Interviewer: What is the target, and where is its site?

Designer: It is a DUF1659 domain-containing protein from Desulfitobacteriaceae, possibly a single domain of it. The site spans strands, a helix and adjoining loops.

Interviewer: The target sequence is: MSIIAEALNSALIAIYQSGSTPAGSPVTRQKSLSYVRADASEEALYDVAQALFSLSQHPLQDVQLKRNFRLIEE

The binder, a nanobody, starts as: QVQLVESGGGLVQPGGSLRLSCAASGFTLSDYFMTWVRQAPGKGPEWIAVINEDANPYRTDSTKGRFTISRDNAKNTLYLQMTSLKPEDTALYYCAKTDDDDEPDAYRGPGTQVTVSS

Predicted structure:
């Protein structure tokens, strides 16, 4: 008996500064690209996020990758 | 209300070309990252191209440069130009608006079927 992981949805998440509060604290927001291929490299996805924000007036603060799996018995 | 409606799919021979359209209503396309996603029978969805607010496109290597995302802001319409089509490109193709702000909400259209067969 073995348990295997079946890949589900993955998402590339870019967190950026959208502004500041009146007190000067940063306000962040996120954009999410769903259905990232399971075999896409982290370096390639990071480069995509950087390129998508390269000319934006909103600074990119963080890049996250969410991977989801279903565990199934064989 | 947000709507995305894809069109332009159909049956095409290998080596052929198609241009898919995604008409958007209820929001301004250029305010969001927009994506094309495909799902082949029995397979999970696959992200294939994205375009940012400034119309800079990015695509995965899986299509080997054969597909180009673009948009027309005056028509509020997203496009996918597909060339050198192969049987493995057979799938349901749909566009999606990315999540934004603190509401990680993704809208997609119902899709348009592309079938590549001799």
């Amino acid at each position: 008996m073995s348990i295997i992981a079946e890949a589900l949805n993955s998402a590339l998440i870019a967190i950026y500064q959208s502004g500041s509060t009146p007190a000067g604290s940063p306000v962040t927001r996120q954009k999410s690209l769903s259905y990232v291929r399971a075999d896409a490299s982290e370096e390639a996805l990071y480069d995509v996020a950087q390129a998508l924000f390269s000319l934006s007036q909103h600074p990119l603060q963080d890049v996250q990758l969410k991977r989801n799996f279903r565990l199934i018995e064989e | 209300q947000v709507q995305l409606v894809e069109s332009g799919g159909g049956l095409v021979q290998p080596g052929g070309s198609l241009r898919l359209s995604c008409a958007a209503s209820g929001f301004t396309l250029s305010d969001y990252f927009m994506t094309w996603v495909r799902q082949a029978p029995g397979k999970g969805p696959e992200w294939i191209a994205v375009i940012n607010e400034d119309a800079n496109p990015y695509r995965t290597d899986s299509t080997k440069g054969r597909f180009t995302i673009s948009r027309d802001n005056a028509k509020n319409t997203l496009y996918l130009q597909m060339t050198s089509l192969k049987p493995e490109d057979t799938a349901l193709y749909y566009c999606a608006k990315t999540d934004d702000d603190d509401e990680p909400d993704a809208y997609r259209g119902p899709g348009t079927q592309v079938t590549v067969s001799s």

How are substitutions in the binder judged?

Designer: Structures and outcomes alike are computed rather than measured, by predicting each complex and assessing its interface. Each variant is compared with the parent sequence, the best design so far.

Interviewer: What does N56I do in CDR2?

Designer: The modelled interaction stays about the same, so the parent sequence stands. Neither it nor the variant docks with confidence, so the swap from amide to hydrocarbon has no reliable contacts to interpret.

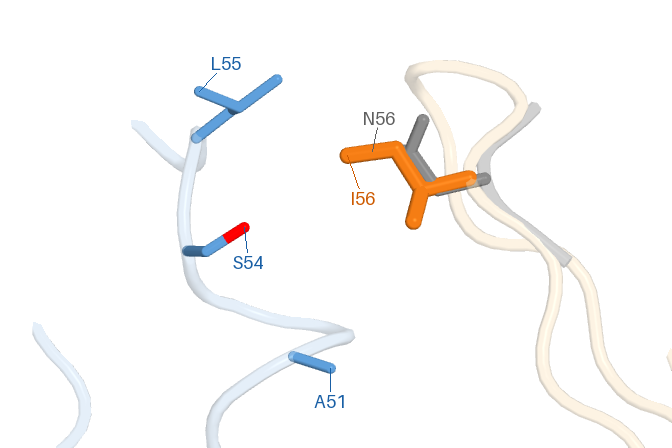
Binder N56I near target A51, S54 and L55, with the old side chain gray, the new one orange and target residues blue. The close-ups each come from a single predicted structure, whose polar contacts are dashed; only those that persist from model to model count as bonds in the text.

Interviewer: And N52Q, in the same loop?

Designer: The modelled interface deteriorates, and N52 stays. Glutamine carries the same amide one carbon farther out, but with the binder's placement uncertain, the cause is unclear.

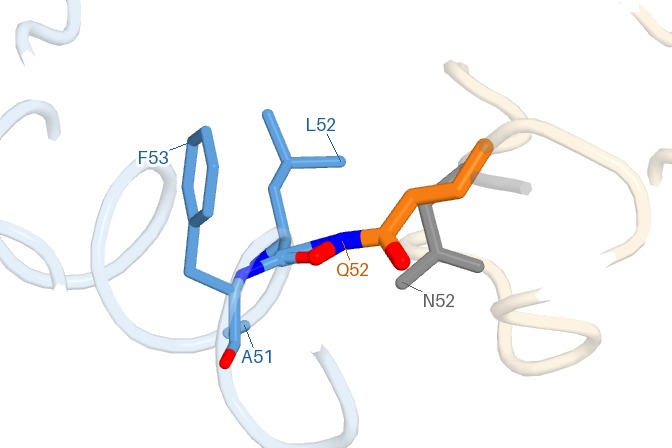
Binder N52Q near target A51, L52 and F53.

Interviewer: What about D99G in CDR3?

Designer: It makes little difference to the modelled interaction and is not kept. Glycine removes a charge and frees the backbone, yet the docking remains unsettled.

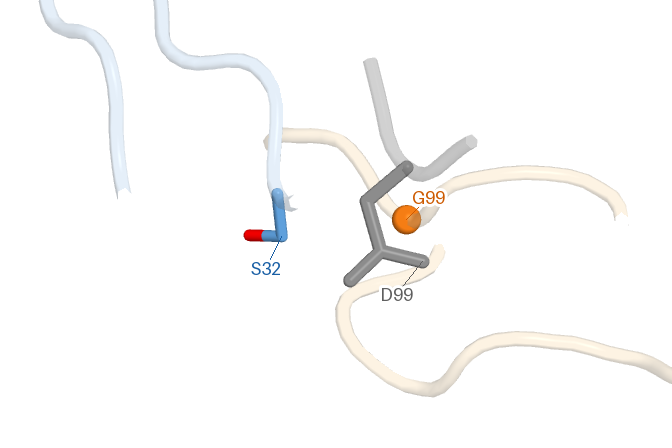
Binder D99G near target S32.

Interviewer: How does F33N fare in CDR1?

Designer: The modelled interaction gets weaker. Trading an aromatic ring for a small amide may cost useful nonpolar surface, though neither structure is dependable enough to show that.

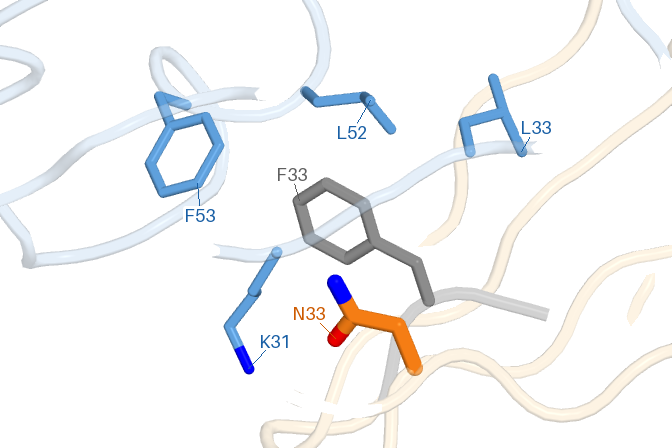
Binder F33N near target K31, L33, L52 and F53.

Interviewer: D31R reverses a charge in CDR1. What follows?

Designer: The modelled interface is essentially unchanged, and D31 remains. Neither charge gives the binder a well-defined position on the target.

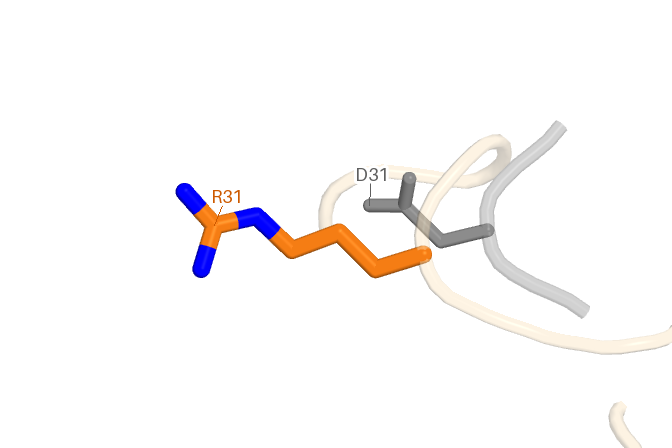
Binder D31R, with no target residue close enough to draw.

Interviewer: What happens with F33Y?

Designer: This variant weakens the modelled interaction and is dropped. Tyrosine keeps the ring and adds a hydroxyl, but the complex is too uncertain to reveal why that hurts.

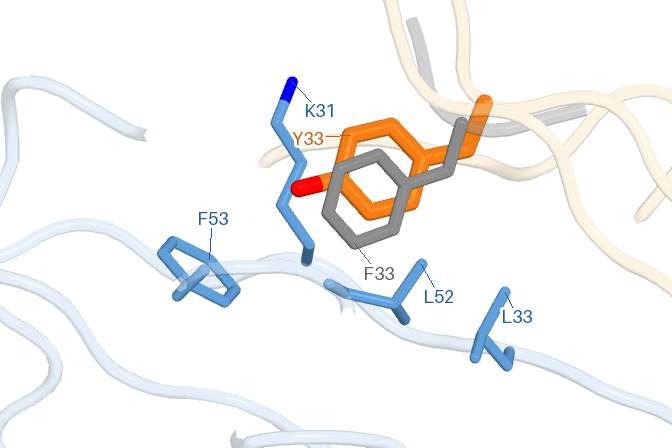
Binder F33Y near target K31, L33, L52 and F53.

Interviewer: And F33W?

Designer: The modelled interface improves, and this variant becomes the parent sequence. Where phenylalanine gives no trustworthy placement, binder W33 rests against target K31 and L33 on a strand, and L52 and F53 on the helix. Its larger double ring plausibly bridges these nonpolar side chains and the lysine's hydrocarbon stem in a way that phenylalanine, tyrosine and asparagine cannot.

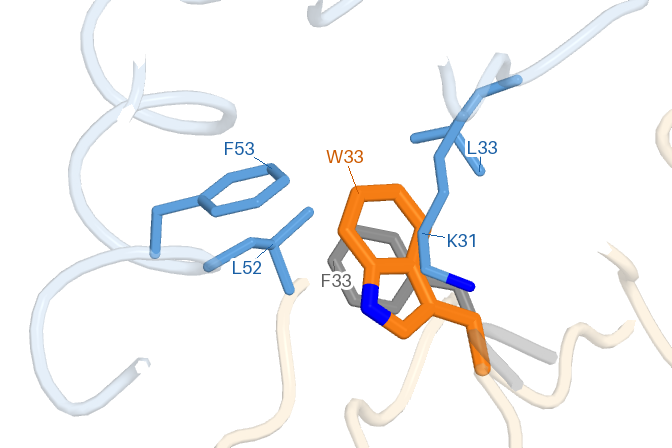
Binder F33W near target K31, L33, L52 and F53.

Interviewer: What does W33D do from there?

Designer: The modelled interaction gets far weaker, so W33 stays. Packing across strand and helix gives way to uncertain docking. A short, charged aspartate presumably suits this greasy patch poorly, even with target K31 nearby.

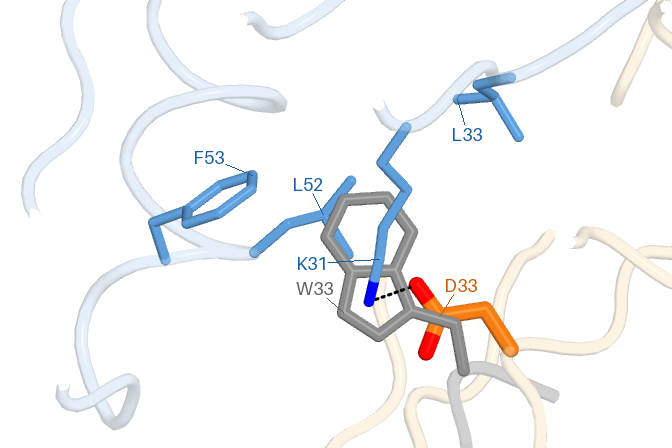
Binder W33D near target K31, L33, L52 and F53.

Interviewer: Back in CDR2, how about D54G?

Designer: The modelled interface holds roughly level, and the substitution is not adopted. Binder D54 only grazes target L55 and S56, while glycine makes no consistent contact. Binder Y58 also loses its packing against target V48, at no evident overall cost.

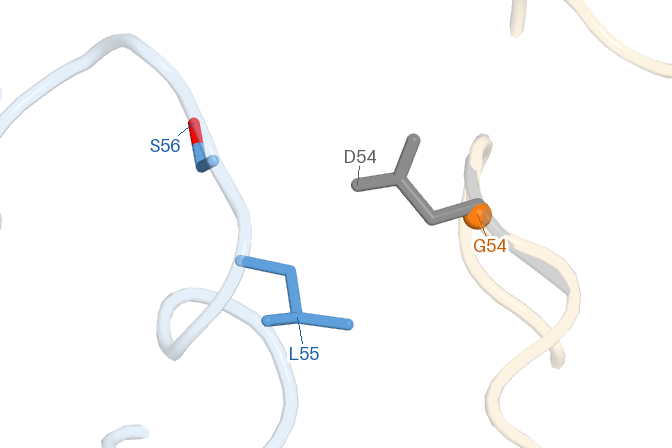
Binder D54G near target L55 and S56.

Interviewer: How does D99G behave with W33 present?

Designer: Here the modelled interface deteriorates, so D99 stays. The aspartate has no lasting contact with the target, yet the variant loses its reliable placement. Extra loop flexibility might matter only once there is a settled arrangement to disturb, which would fit the earlier neutral result.

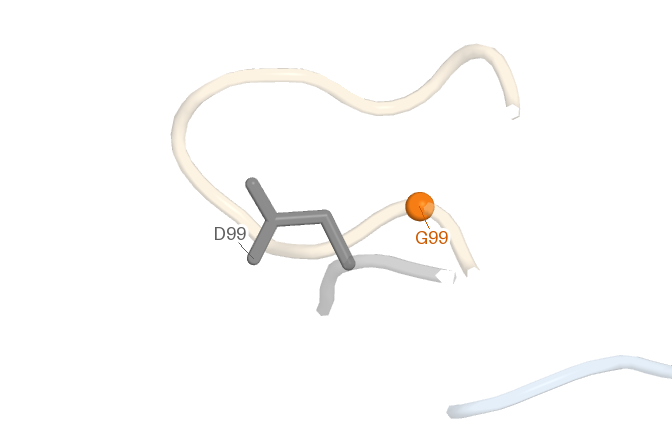
Binder D99G laid onto the earlier design's pose, with no target residue close enough to draw.

Interviewer: And its neighbour, T98D?

Designer: A weaker modelled interaction results, and T98 is retained. The threonine does not consistently touch the target, and with aspartate the docking becomes doubtful. The added charge may disturb CDR3, but the contacts offer no explanation.

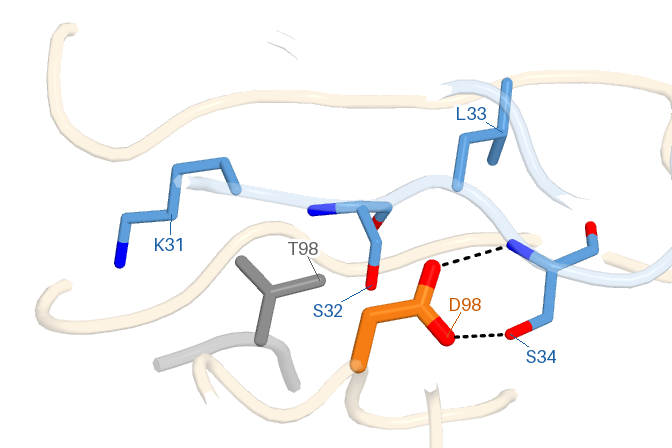
Binder T98D near target K31, S32, L33 and S34.

Interviewer: What comes of D54Y?

Designer: The modelled interaction is about as strong as before, so D54 remains. Tyrosine lies against target L55 and S56, which aspartate merely brushes. Since glycine is also neutral, side-chain size here seems to matter little.

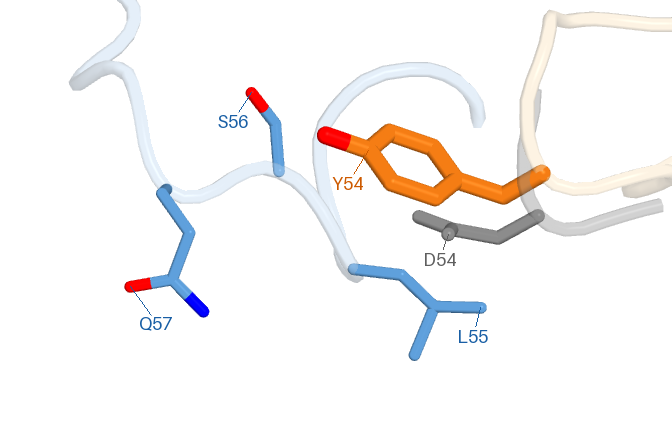
Binder D54Y near target L55, S56 and Q57.

Interviewer: What does N56I do in the parent sequence carrying W33?

Designer: Now the modelled interaction gets stronger, and I56 is carried forward. Asparagine only skims target A51, L52, S54 and L55, whereas isoleucine settles against L55, a natural hydrophobic partner. Binder D54 also gains packing on that leucine, while binder W33 loses its packing on target L33, and binder Y58 on target L52. The same substitution is neutral in the starting design, so its benefit probably depends on W33 positioning the binder.

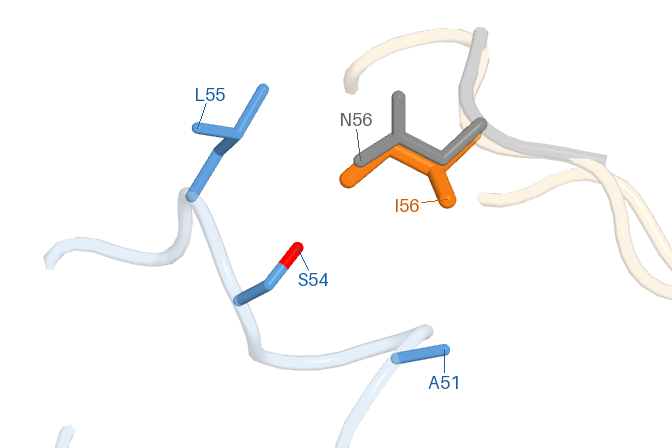
Binder N56I near target A51, S54 and L55.

Interviewer: How about Y58R, also in CDR2?

Designer: The modelled interface improves greatly, making this the new parent sequence. Like tyrosine, arginine lies against V48 and A51 on the target helix, and binder framework residue W47 gains packing against target V36. Arginine's flexible stem may preserve the nonpolar contact while letting the binder sit better, but these contacts only partly explain so large a gain.

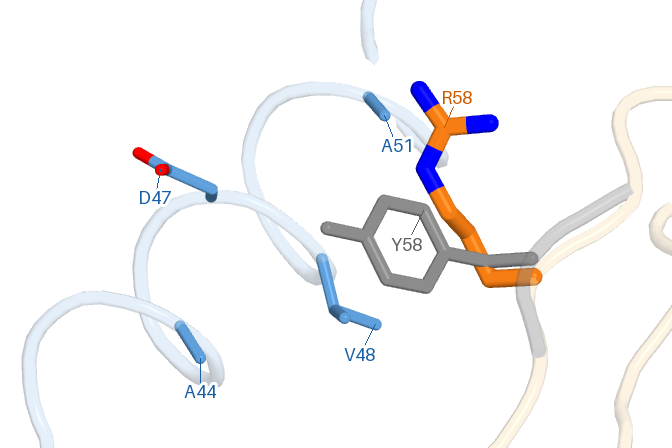
Binder Y58R near target A44, D47, V48 and A51.

Interviewer: What is the effect of P104D in CDR3?

Designer: There is no appreciable change in the modelled interaction, and P104 stays. Proline rests on target S34, while aspartate finds no regular partner. Binder D101 gains packing against target R29, which may offset the loss.

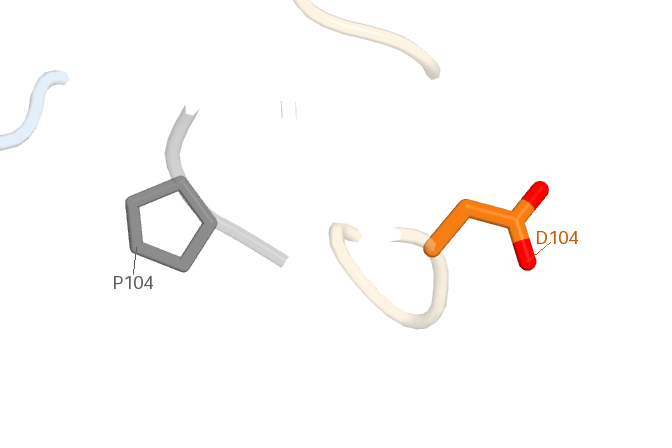
Binder P104D, with the old binder laid onto the new pose and no target residue close enough to draw.

Interviewer: And I56N, with R58 in place?

Designer: The modelled interface deteriorates sharply, so I56 is kept. Isoleucine packs against target A51 and L55, whereas asparagine makes a hydrogen bond to the backbone of A51. That bond apparently cannot replace the hydrophobic cover, perhaps because the amide must give up water to form it.

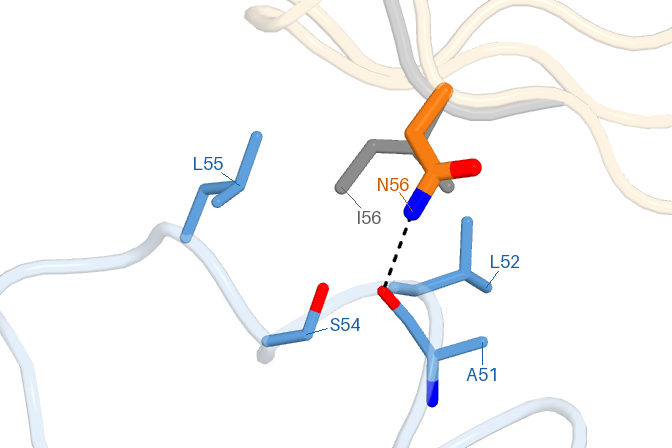
Binder I56N near target A51, L52, S54 and L55.

Interviewer: Which design comes out best overall?

Designer: The one combining F33W, N56I and Y58R. Its modelled interaction is far stronger than the starting design's, although confidence in the predicted interface is moderate.

Its sequence is: QVQLVESGGGLVQPGGSLRLSCAASGFTLSDYWMTWVRQAPGKGPEWIAVINEDAIPRRTDSTKGRFTISRDNAKNTLYLQMTSLKPEDTALYYCAKTDDDDEPDAYRGPGTQVTVSS

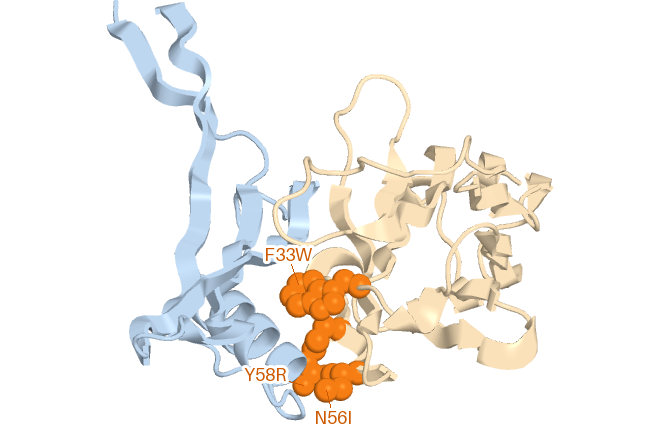
The whole final complex, with the target pale blue, the binder pale orange and side chains that differ from the start as orange spheres.

Interviewer: What does this target want from a binder?

Designer: The predictions favor tryptophan at binder position 33, between the target's strand and helix. With that present, they favor hydrophobic isoleucine at 56, against target A51 and L55, and arginine at 58, along target V48 and A51.

Around these, the model places binder V37 and W47 on target Y35, and binder V50 and N52 on target L52. Acidic binder residues form salt bridges: E53 and D100 with target K31, D101 with target R29, and E46 with target R37. No variant isolates the worth of those bridges or of the framework packing.

The predictions argue against asparagine, aspartate or tyrosine at binder position 33, a return to asparagine at 56, and glutamine at 52. They also disfavor T98D and D99G once W33 is present, even though neither original residue steadily touches the target.